Sequence edits in a minibinder designed against DarP

The target is the dual-action ribosomal maturation protein DarP from a Gammaproteobacteria bacterium, or possibly one domain of it: MTTDDGDTPVSKSQRKRDALALQALADEMVRLSPVELAGVPLPADLRDGVSSARALRRGAYQRQVRYLGRLLRDIDVAPIRSAVDAHRNTSHADKARLKRLERWRERLMEEGDGAVAELLDEYAHADAQQLRQLLRNARKEQAADRPPRSLRLLFRFLREL

The starting design is a minibinder of 67 residues: SKFEKLIEALKKHGVNELYNILEKFKDEMKKMGAKKKAKAEELFIESALAYLKEHHPEVYEEFIASQ

Predicted structure:
Amino acid sequence: MTTDDGDTPVSKSQRKRDALALQALADEMVRLSPVELAGVPLPADLRDGVSSARALRRGAYQRQVRYLGRLLRDIDVAPIRSAVDAHRNTSHADKARLKRLERWRERLMEEGDGAVAELLDEYAHADAQQLRQLLRNARKEQAADRPPRSLRLLFRFLREL
Amino acid sequence: SKFEKLIEALKKHGVNELYNILEKFKDEMKKMGAKKKAKAEELFIESALAYLKEHHPEVYEEFIASQ
Repeated sequence: MTTDDGDTPVSKSQRKRDALALQALADEMVRLSPVELAGVPLPADLRDGVSSARALRRGAYQRQVRYLGRLLRDIDVAPIRSAVDAHRNTSHADKARLKRLERWRERLMEEGDGAVAELLDEYAHADAQQLRQLLRNARKEQAADRPPRSLRLLFRFLREL
Repeated sequence: SKFEKLIEALKKHGVNELYNILEKFKDEMKKMGAKKKAKAEELFIESALAYLKEHHPEVYEEFIASQ
């Protein structure tokens, strides 16, 4: 007679790691913006608990996160984890885009007309006159060691392309 | 469906960040089995409506009245 072929029991160490992972997921959800949290498929008790945690500090926060972790054990967290990860990936992509815009601004200041031509080839509808004016102003400010107002405006111009 | 009607209401009223989020998950949920998809849609609707009630109450009220 073969024994019951049920799954191997989860070890004490695995249960602790699983519990800590669920607490980490809860902590990640508390860090989401309100609109990002609206895009997580949460039951009402979890959604309310995450929202309440935002007002908590120190030990009360830690207790709330542990409580949320316990609630998460009783549901299928795969769609929740997928939604949270998707928001994180979008945030990383946004940061990478901003870094690329900073590199464009650096190139425009360092390389001048060559970089301008390349930018206009890539963004055919960009206002070339405004771009050149911003660059002239930024160079004047840099040469005069003044606050870099025009560099900030240039970055805004590039972001809006 | 109620989920799709919610997404269209978000687009109509310019609640664009939430619209984009839910449109993305609509496409991802196409891979799910019907029961799991229906449950996820229900939870997305509940989360979205809670957000609309707090942050866009006129959109919330119009949507509720249309249901």

The target site comprises a helical stretch from Pro34 to Gly39, a loop from Val40 to Pro43, the nearby Arg47, and a second patch running from Asp76 to Thr90. In the starting design, binder helix 2 lies against target Val35, Ala38, Ala83, Ala86 and His87. Binder helix 3 follows the target from Pro34 through the loop to Arg47 and forms a salt bridge with Asp76.

All structures and outcomes here are computational predictions, not measurements. Each mutant is compared with the parent sequence, meaning the best design at that point.

(1) The L43P mutant looks like a step backward in predicted binding. Binder Leu43 rests against target Pro41, Leu42 and Pro43, whereas proline reaches only Pro41. Binder Lys36 also loses its salt bridge to target Asp76, and binder Phe44 its contact with target Val40. Proline lacks a backbone NH and may distort helix 3, which would explain these wider losses.

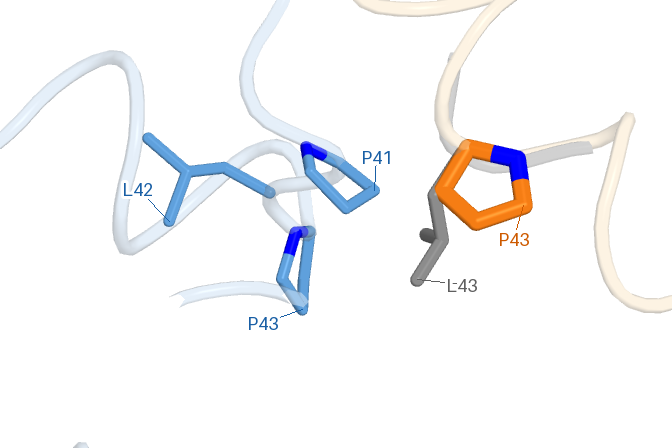
L43P beside target Pro41, Leu42 and Pro43, with the old side chain in gray, the new one in orange and target residues in blue. Only one of the repeated predictions is pictured each time, with dashes for its possible hydrogen bonds; some don't hold up in repeat predictions, and the text doesn't count them.

(2) In comparison to the parent sequence, the binder carrying L43I shows a large loss of predicted affinity. Leucine lies along the target loop, but with isoleucine the binder cannot be placed reliably. Hydrophobicity alone seems insufficient here: isoleucine branches next to the backbone and may fit both the helix and the loop less well.

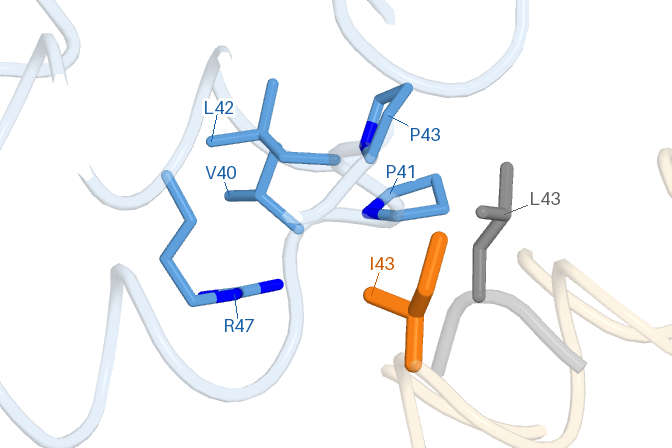
L43I with target Val40 through Pro43 and Arg47.

(3) With the parent sequence as the baseline, E17V together with L18M sharply lowers predicted affinity. Binder Glu17 and Leu18 both touch target Val35, and the leucine also meets target Ala38. The mutant yields no dependable model of the complex, and the loss cannot be assigned to either edit.

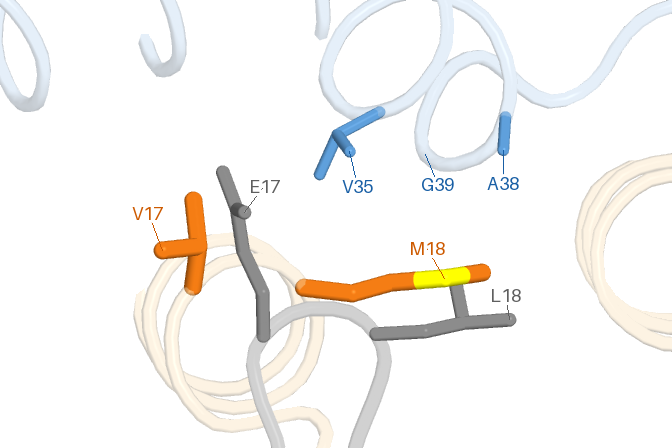
E17V and L18M near target Val35, Ala38 and Gly39.

(4) After K24T, the binder is predicted to bind much more loosely. Binder Lys24 only grazes target Ala86 and Thr90, yet the mutant has no well-defined bound position. Such light contacts do not explain the result, although threonine's weaker preference for helices may contribute.

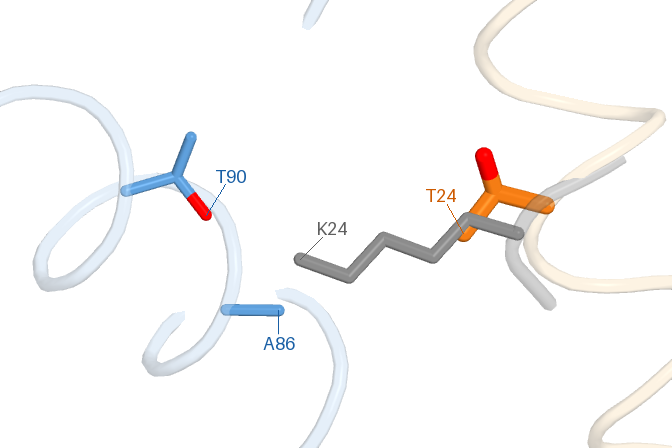
K24T with target Ala86 and Thr90.

(5) E17R with F44Y: predicted binding holds about steady versus the parent sequence. Binder Arg17 keeps the contact with target Val35, and binder Tyr44 covers target Gly39, Val40 and Pro41 as phenylalanine does. Binder Leu43 loses touch with target Leu42. The edits may each be neutral or may offset one another, and the mutant is not carried forward.

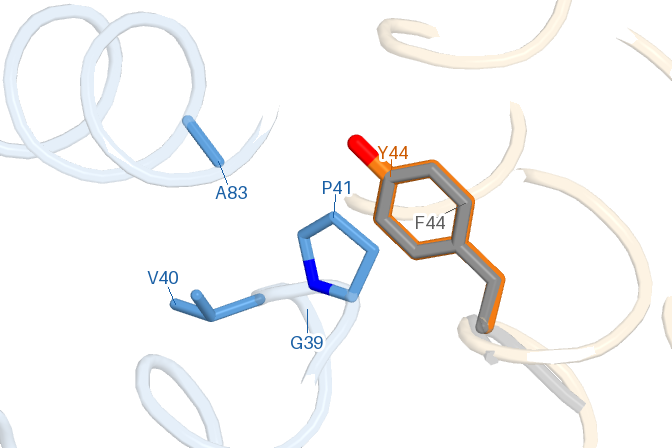
F44Y with target Gly39, Val40, Pro41 and Ala83.

(6) If I21V is introduced, the prediction is impaired binding. Binder Ile21 spans target Val35 and His87, while the shorter valine keeps His87 but trades Val35 for Gly39. Added packing between binder Ser47 and target Arg47 does not make up the difference, suggesting that isoleucine's extra carbon helps fill this space.

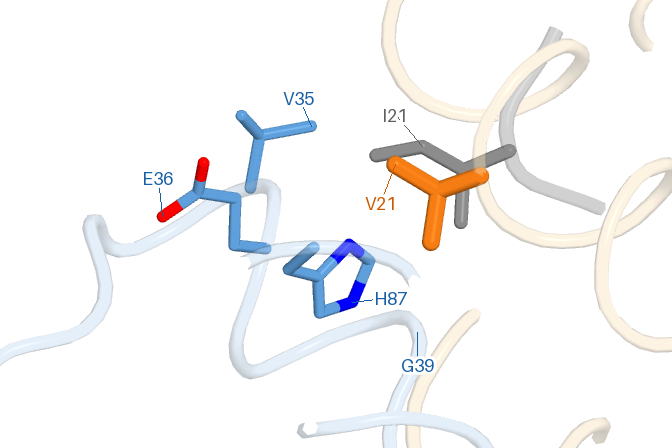
I21V among target Val35, Glu36, Gly39 and His87.

(7) The mutant combining E17D and A50Y looks essentially unchanged in predicted binding. Binder Asp17 still touches target Val35. Binder Tyr50 retains alanine's contact with target Arg47 and adds packing and a hydrogen bond to target Ser51. The extra contacts bring no net benefit in this pairing, and neither edit is kept.

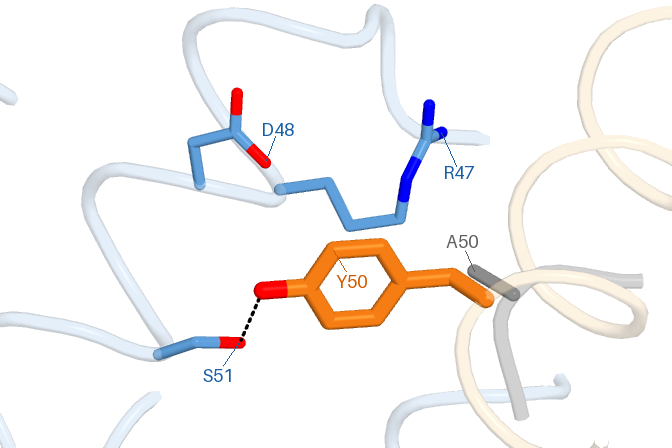
A50Y with target Arg47, Asp48 and Ser51.

(8) Compared with the parent sequence, the binder carrying F25R and F44L shows a steep drop in computed affinity. In the parent, binder Phe25 lies on target Ala83, Ala86 and His87, and binder Phe44 on target Gly39, Val40 and Pro41. No trustworthy arrangement emerges for the mutant. A charge against a largely nonpolar patch, the loss of a flat ring against the loop, or both could be responsible.

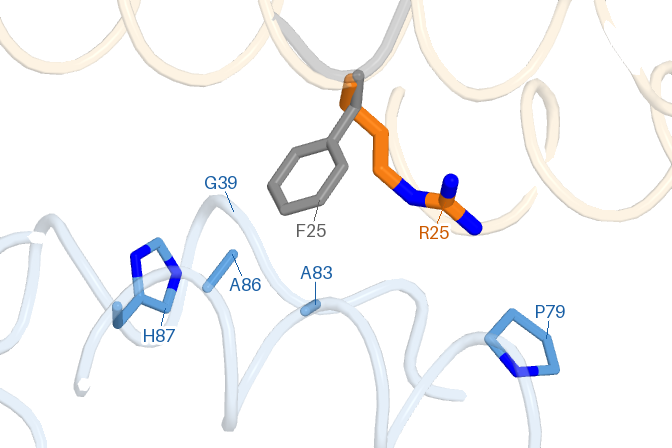
F25R, laid onto the parent's pose, with target Gly39, Pro79, Ala83, Ala86 and His87.

(9) Taking the parent sequence as the baseline, F25G together with K37R raises predicted affinity. Binder Gly25 gives up the ring's contacts with target Ala83, Ala86 and His87, and binder position 37 has no persistent target contact as lysine or arginine. Binder Ile21 gains target Glu36, while binder Leu18 and Phe44 lose target Ala38 and Val40, respectively. These contacts do not readily explain the gain, and neither edit can be credited alone. Both enter the parent sequence.

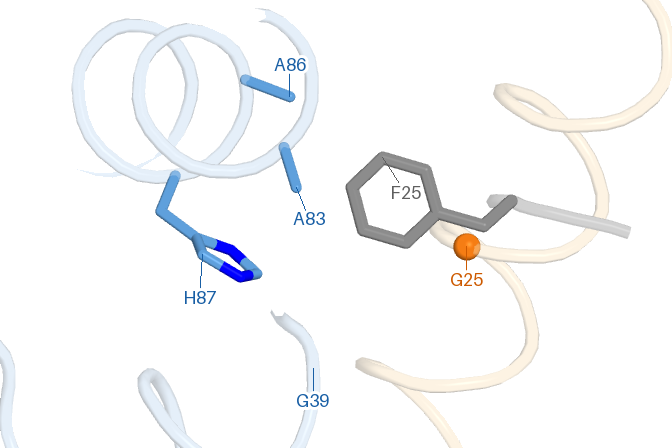
F25G with target Gly39, Ala83, Ala86 and His87.

(10) After I21Y, the binder is expected to bind far more weakly than the new parent. Binder Ile21 fits among target Val35, Glu36 and His87, but with tyrosine the binder's placement becomes uncertain. The ring is probably too bulky, which, together with I21V, suggests a narrow size preference.

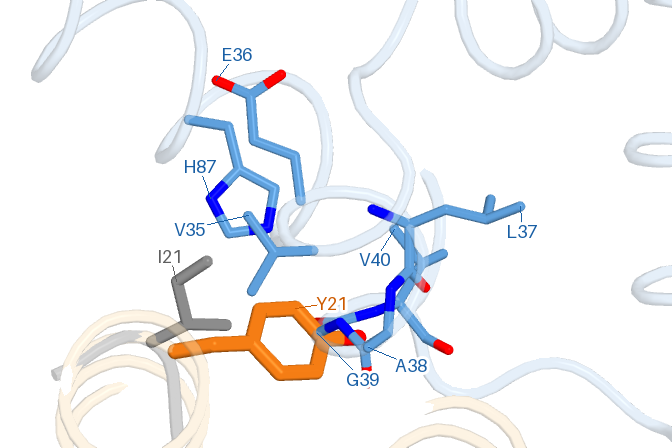
I21Y, laid onto the parent's pose, with target Val35 through Val40 and His87.

(11) S47L: modelled binding deteriorates severely versus the parent sequence. Binder Ser47 sits against target Ala38 and hydrogen-bonds to target Arg47 and to the backbone of target Val40 and Leu42. The mutant gives no convincing complex. A leucine side chain cannot make these bonds and probably crowds the loop as well.

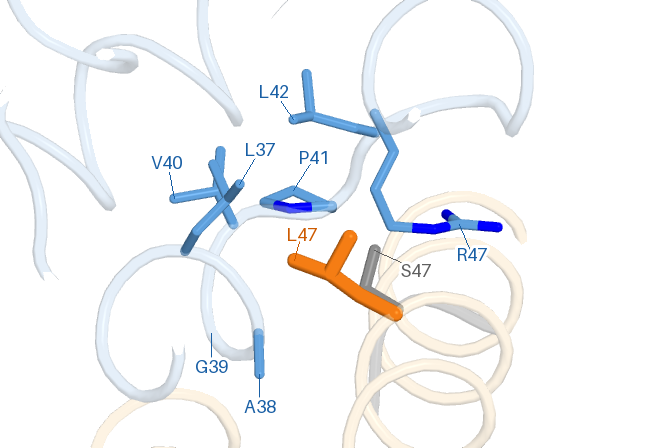
S47L, laid onto the parent's pose, with target Leu37 through Leu42 and Arg47.

(12) If F44Y is introduced alone, the prediction is improved binding. Either ring at binder position 44 rests on target Gly39 and Pro41, and no new hydrogen bond appears, so the contacts leave the gain unexplained. The neutral result in mutant 5 may reflect the accompanying E17R or the earlier parent. F44Y joins F25G and K37R in the parent sequence.

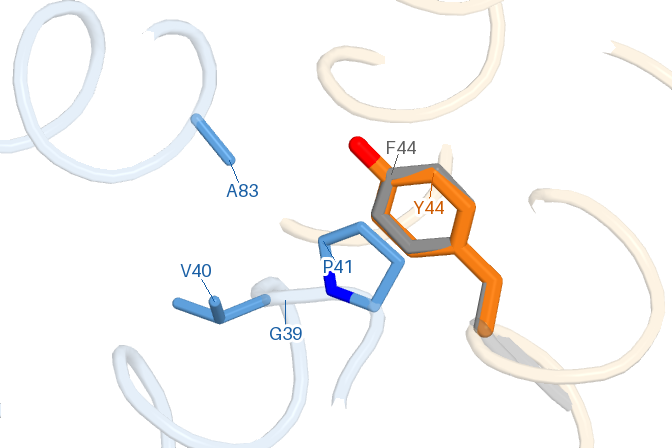
F44Y beside target Gly39, Val40, Pro41 and Ala83.

(13) The A40T mutant looks about level with the parent sequence in predicted binding. Binder Ala40 just brushes target Pro41, whereas threonine packs against it. Binder Leu18, Ile21 and Lys36 also gain contacts with target Ala38, Gly39 and Pro79, respectively. The added contacts bring no clear advantage, and the edit is not retained.

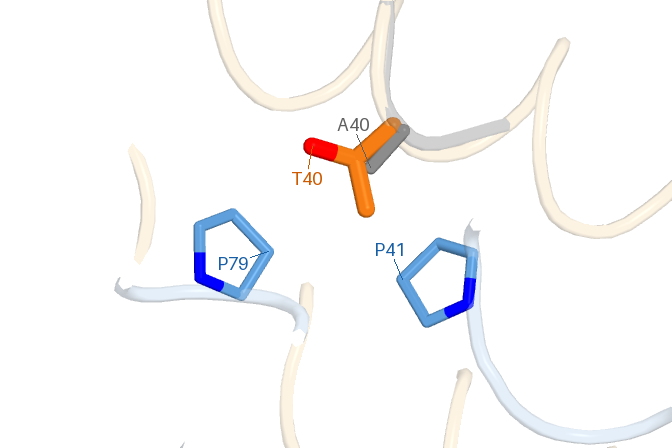
A40T with target Pro41 and Pro79.

(14) In comparison to the parent sequence, the binder carrying Y44G shows a loss of predicted affinity. Binder Tyr44 covers target Gly39 and Pro41, while glycine makes only glancing contact with target Ala38 and Pro41. Binder Leu18 regains target Ala38, but this does not compensate. The ring probably supplies useful surface against the loop, and glycine may also loosen helix 3.

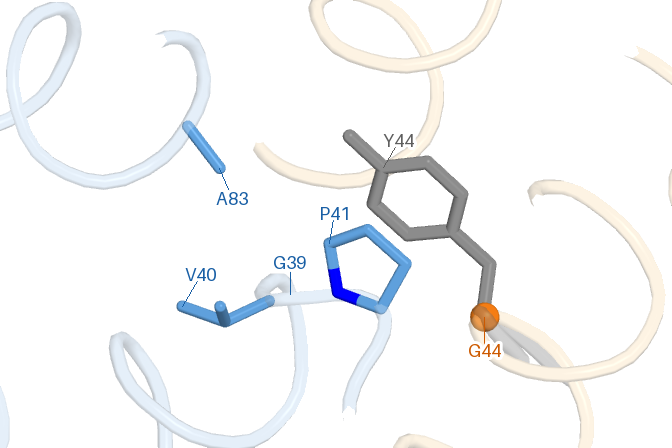
Y44G with target Gly39, Val40, Pro41 and Ala83.

(15) With the parent sequence as the baseline, L22K greatly lowers computed affinity. Binder Leu22 has no lasting contact with the target, yet the mutant cannot be positioned with confidence. The interface contacts offer no explanation. The leucine may instead support the binder's own fold, where a charged side chain would be costly.

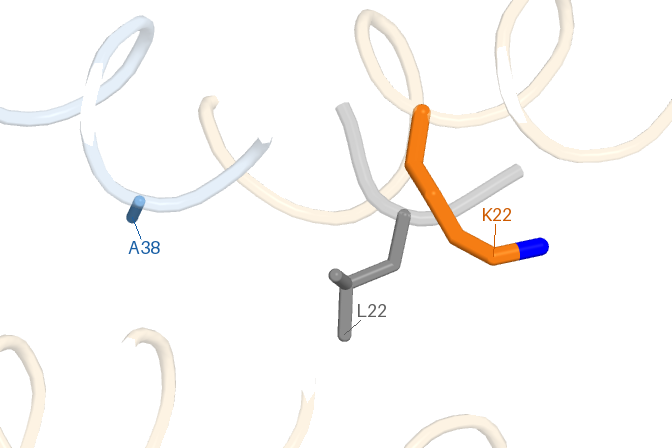
L22K, laid onto the parent's pose, with target Ala38.

(16) After E28F, the binder is predicted to bind much less tightly. Binder Glu28 hydrogen-bonds to target Ser82, and phenylalanine merely lies against that residue. The ring probably covers the serine hydroxyl without offering it a partner, a poor exchange for a polar interaction.

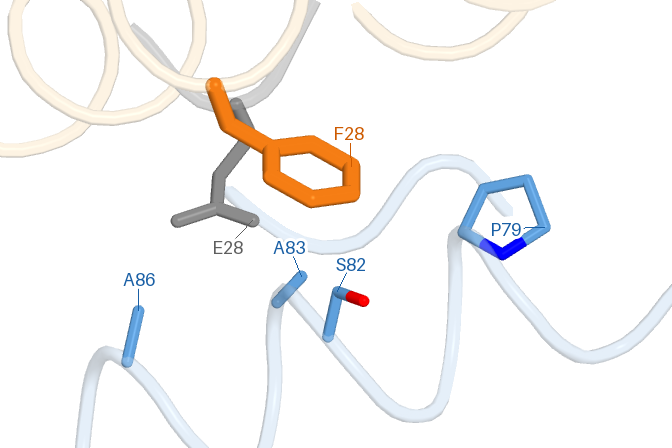
E28F with target Pro79, Ser82, Ala83 and Ala86.

The best design carries F25G, K37R and F44Y, has a confidently modelled interface, and is predicted to bind far better than the starting design: SKFEKLIEALKKHGVNELYNILEKGKDEMKKMGAKKRAKAEELYIESALAYLKEHHPEVYEEFIASQ

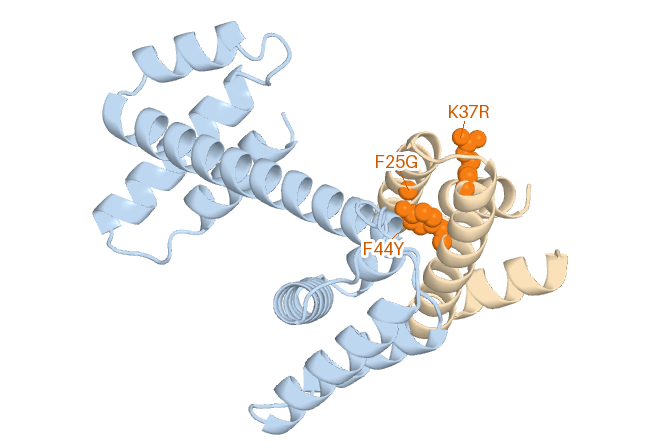
The final complex, with the target in pale blue, the binder in pale orange and the side chains that differ from the start as orange spheres.

On binder helix 3, the predictions favor a close fit to the target loop. This calls for a small hydrogen-bonding serine at position 47, facing the loop backbone and target Arg47, and leucine at position 43 against target Pro41 and Pro43. An aromatic ring at binder position 44, preferably tyrosine in the final background, covers target Gly39 and Pro41. Binder Tyr51 on target Pro34, Val35 and Ala38, binder Met32 on target Pro79, and the salt bridge from binder Lys36 to target Asp76 extend the interface, although no edit tests them.

On binder helix 2, the predictions favor isoleucine at position 21, between target Val35 and His87. They also favor the polar binder residues Lys24 and Glu28, which in the final model hydrogen-bond to target Thr90 and Ser82, respectively. The ring at binder position 25 is dispensable, at least when glycine replaces it alongside K37R.

The binder changes to avoid are proline or isoleucine at 43, glycine at 44, a bulky nonpolar residue at 47 or 28, a smaller or much larger residue at 21, threonine at 24, and lysine in place of Leu22. Across these predictions, side-chain shape and suitable polar partners appear to matter more than simply adding contacts.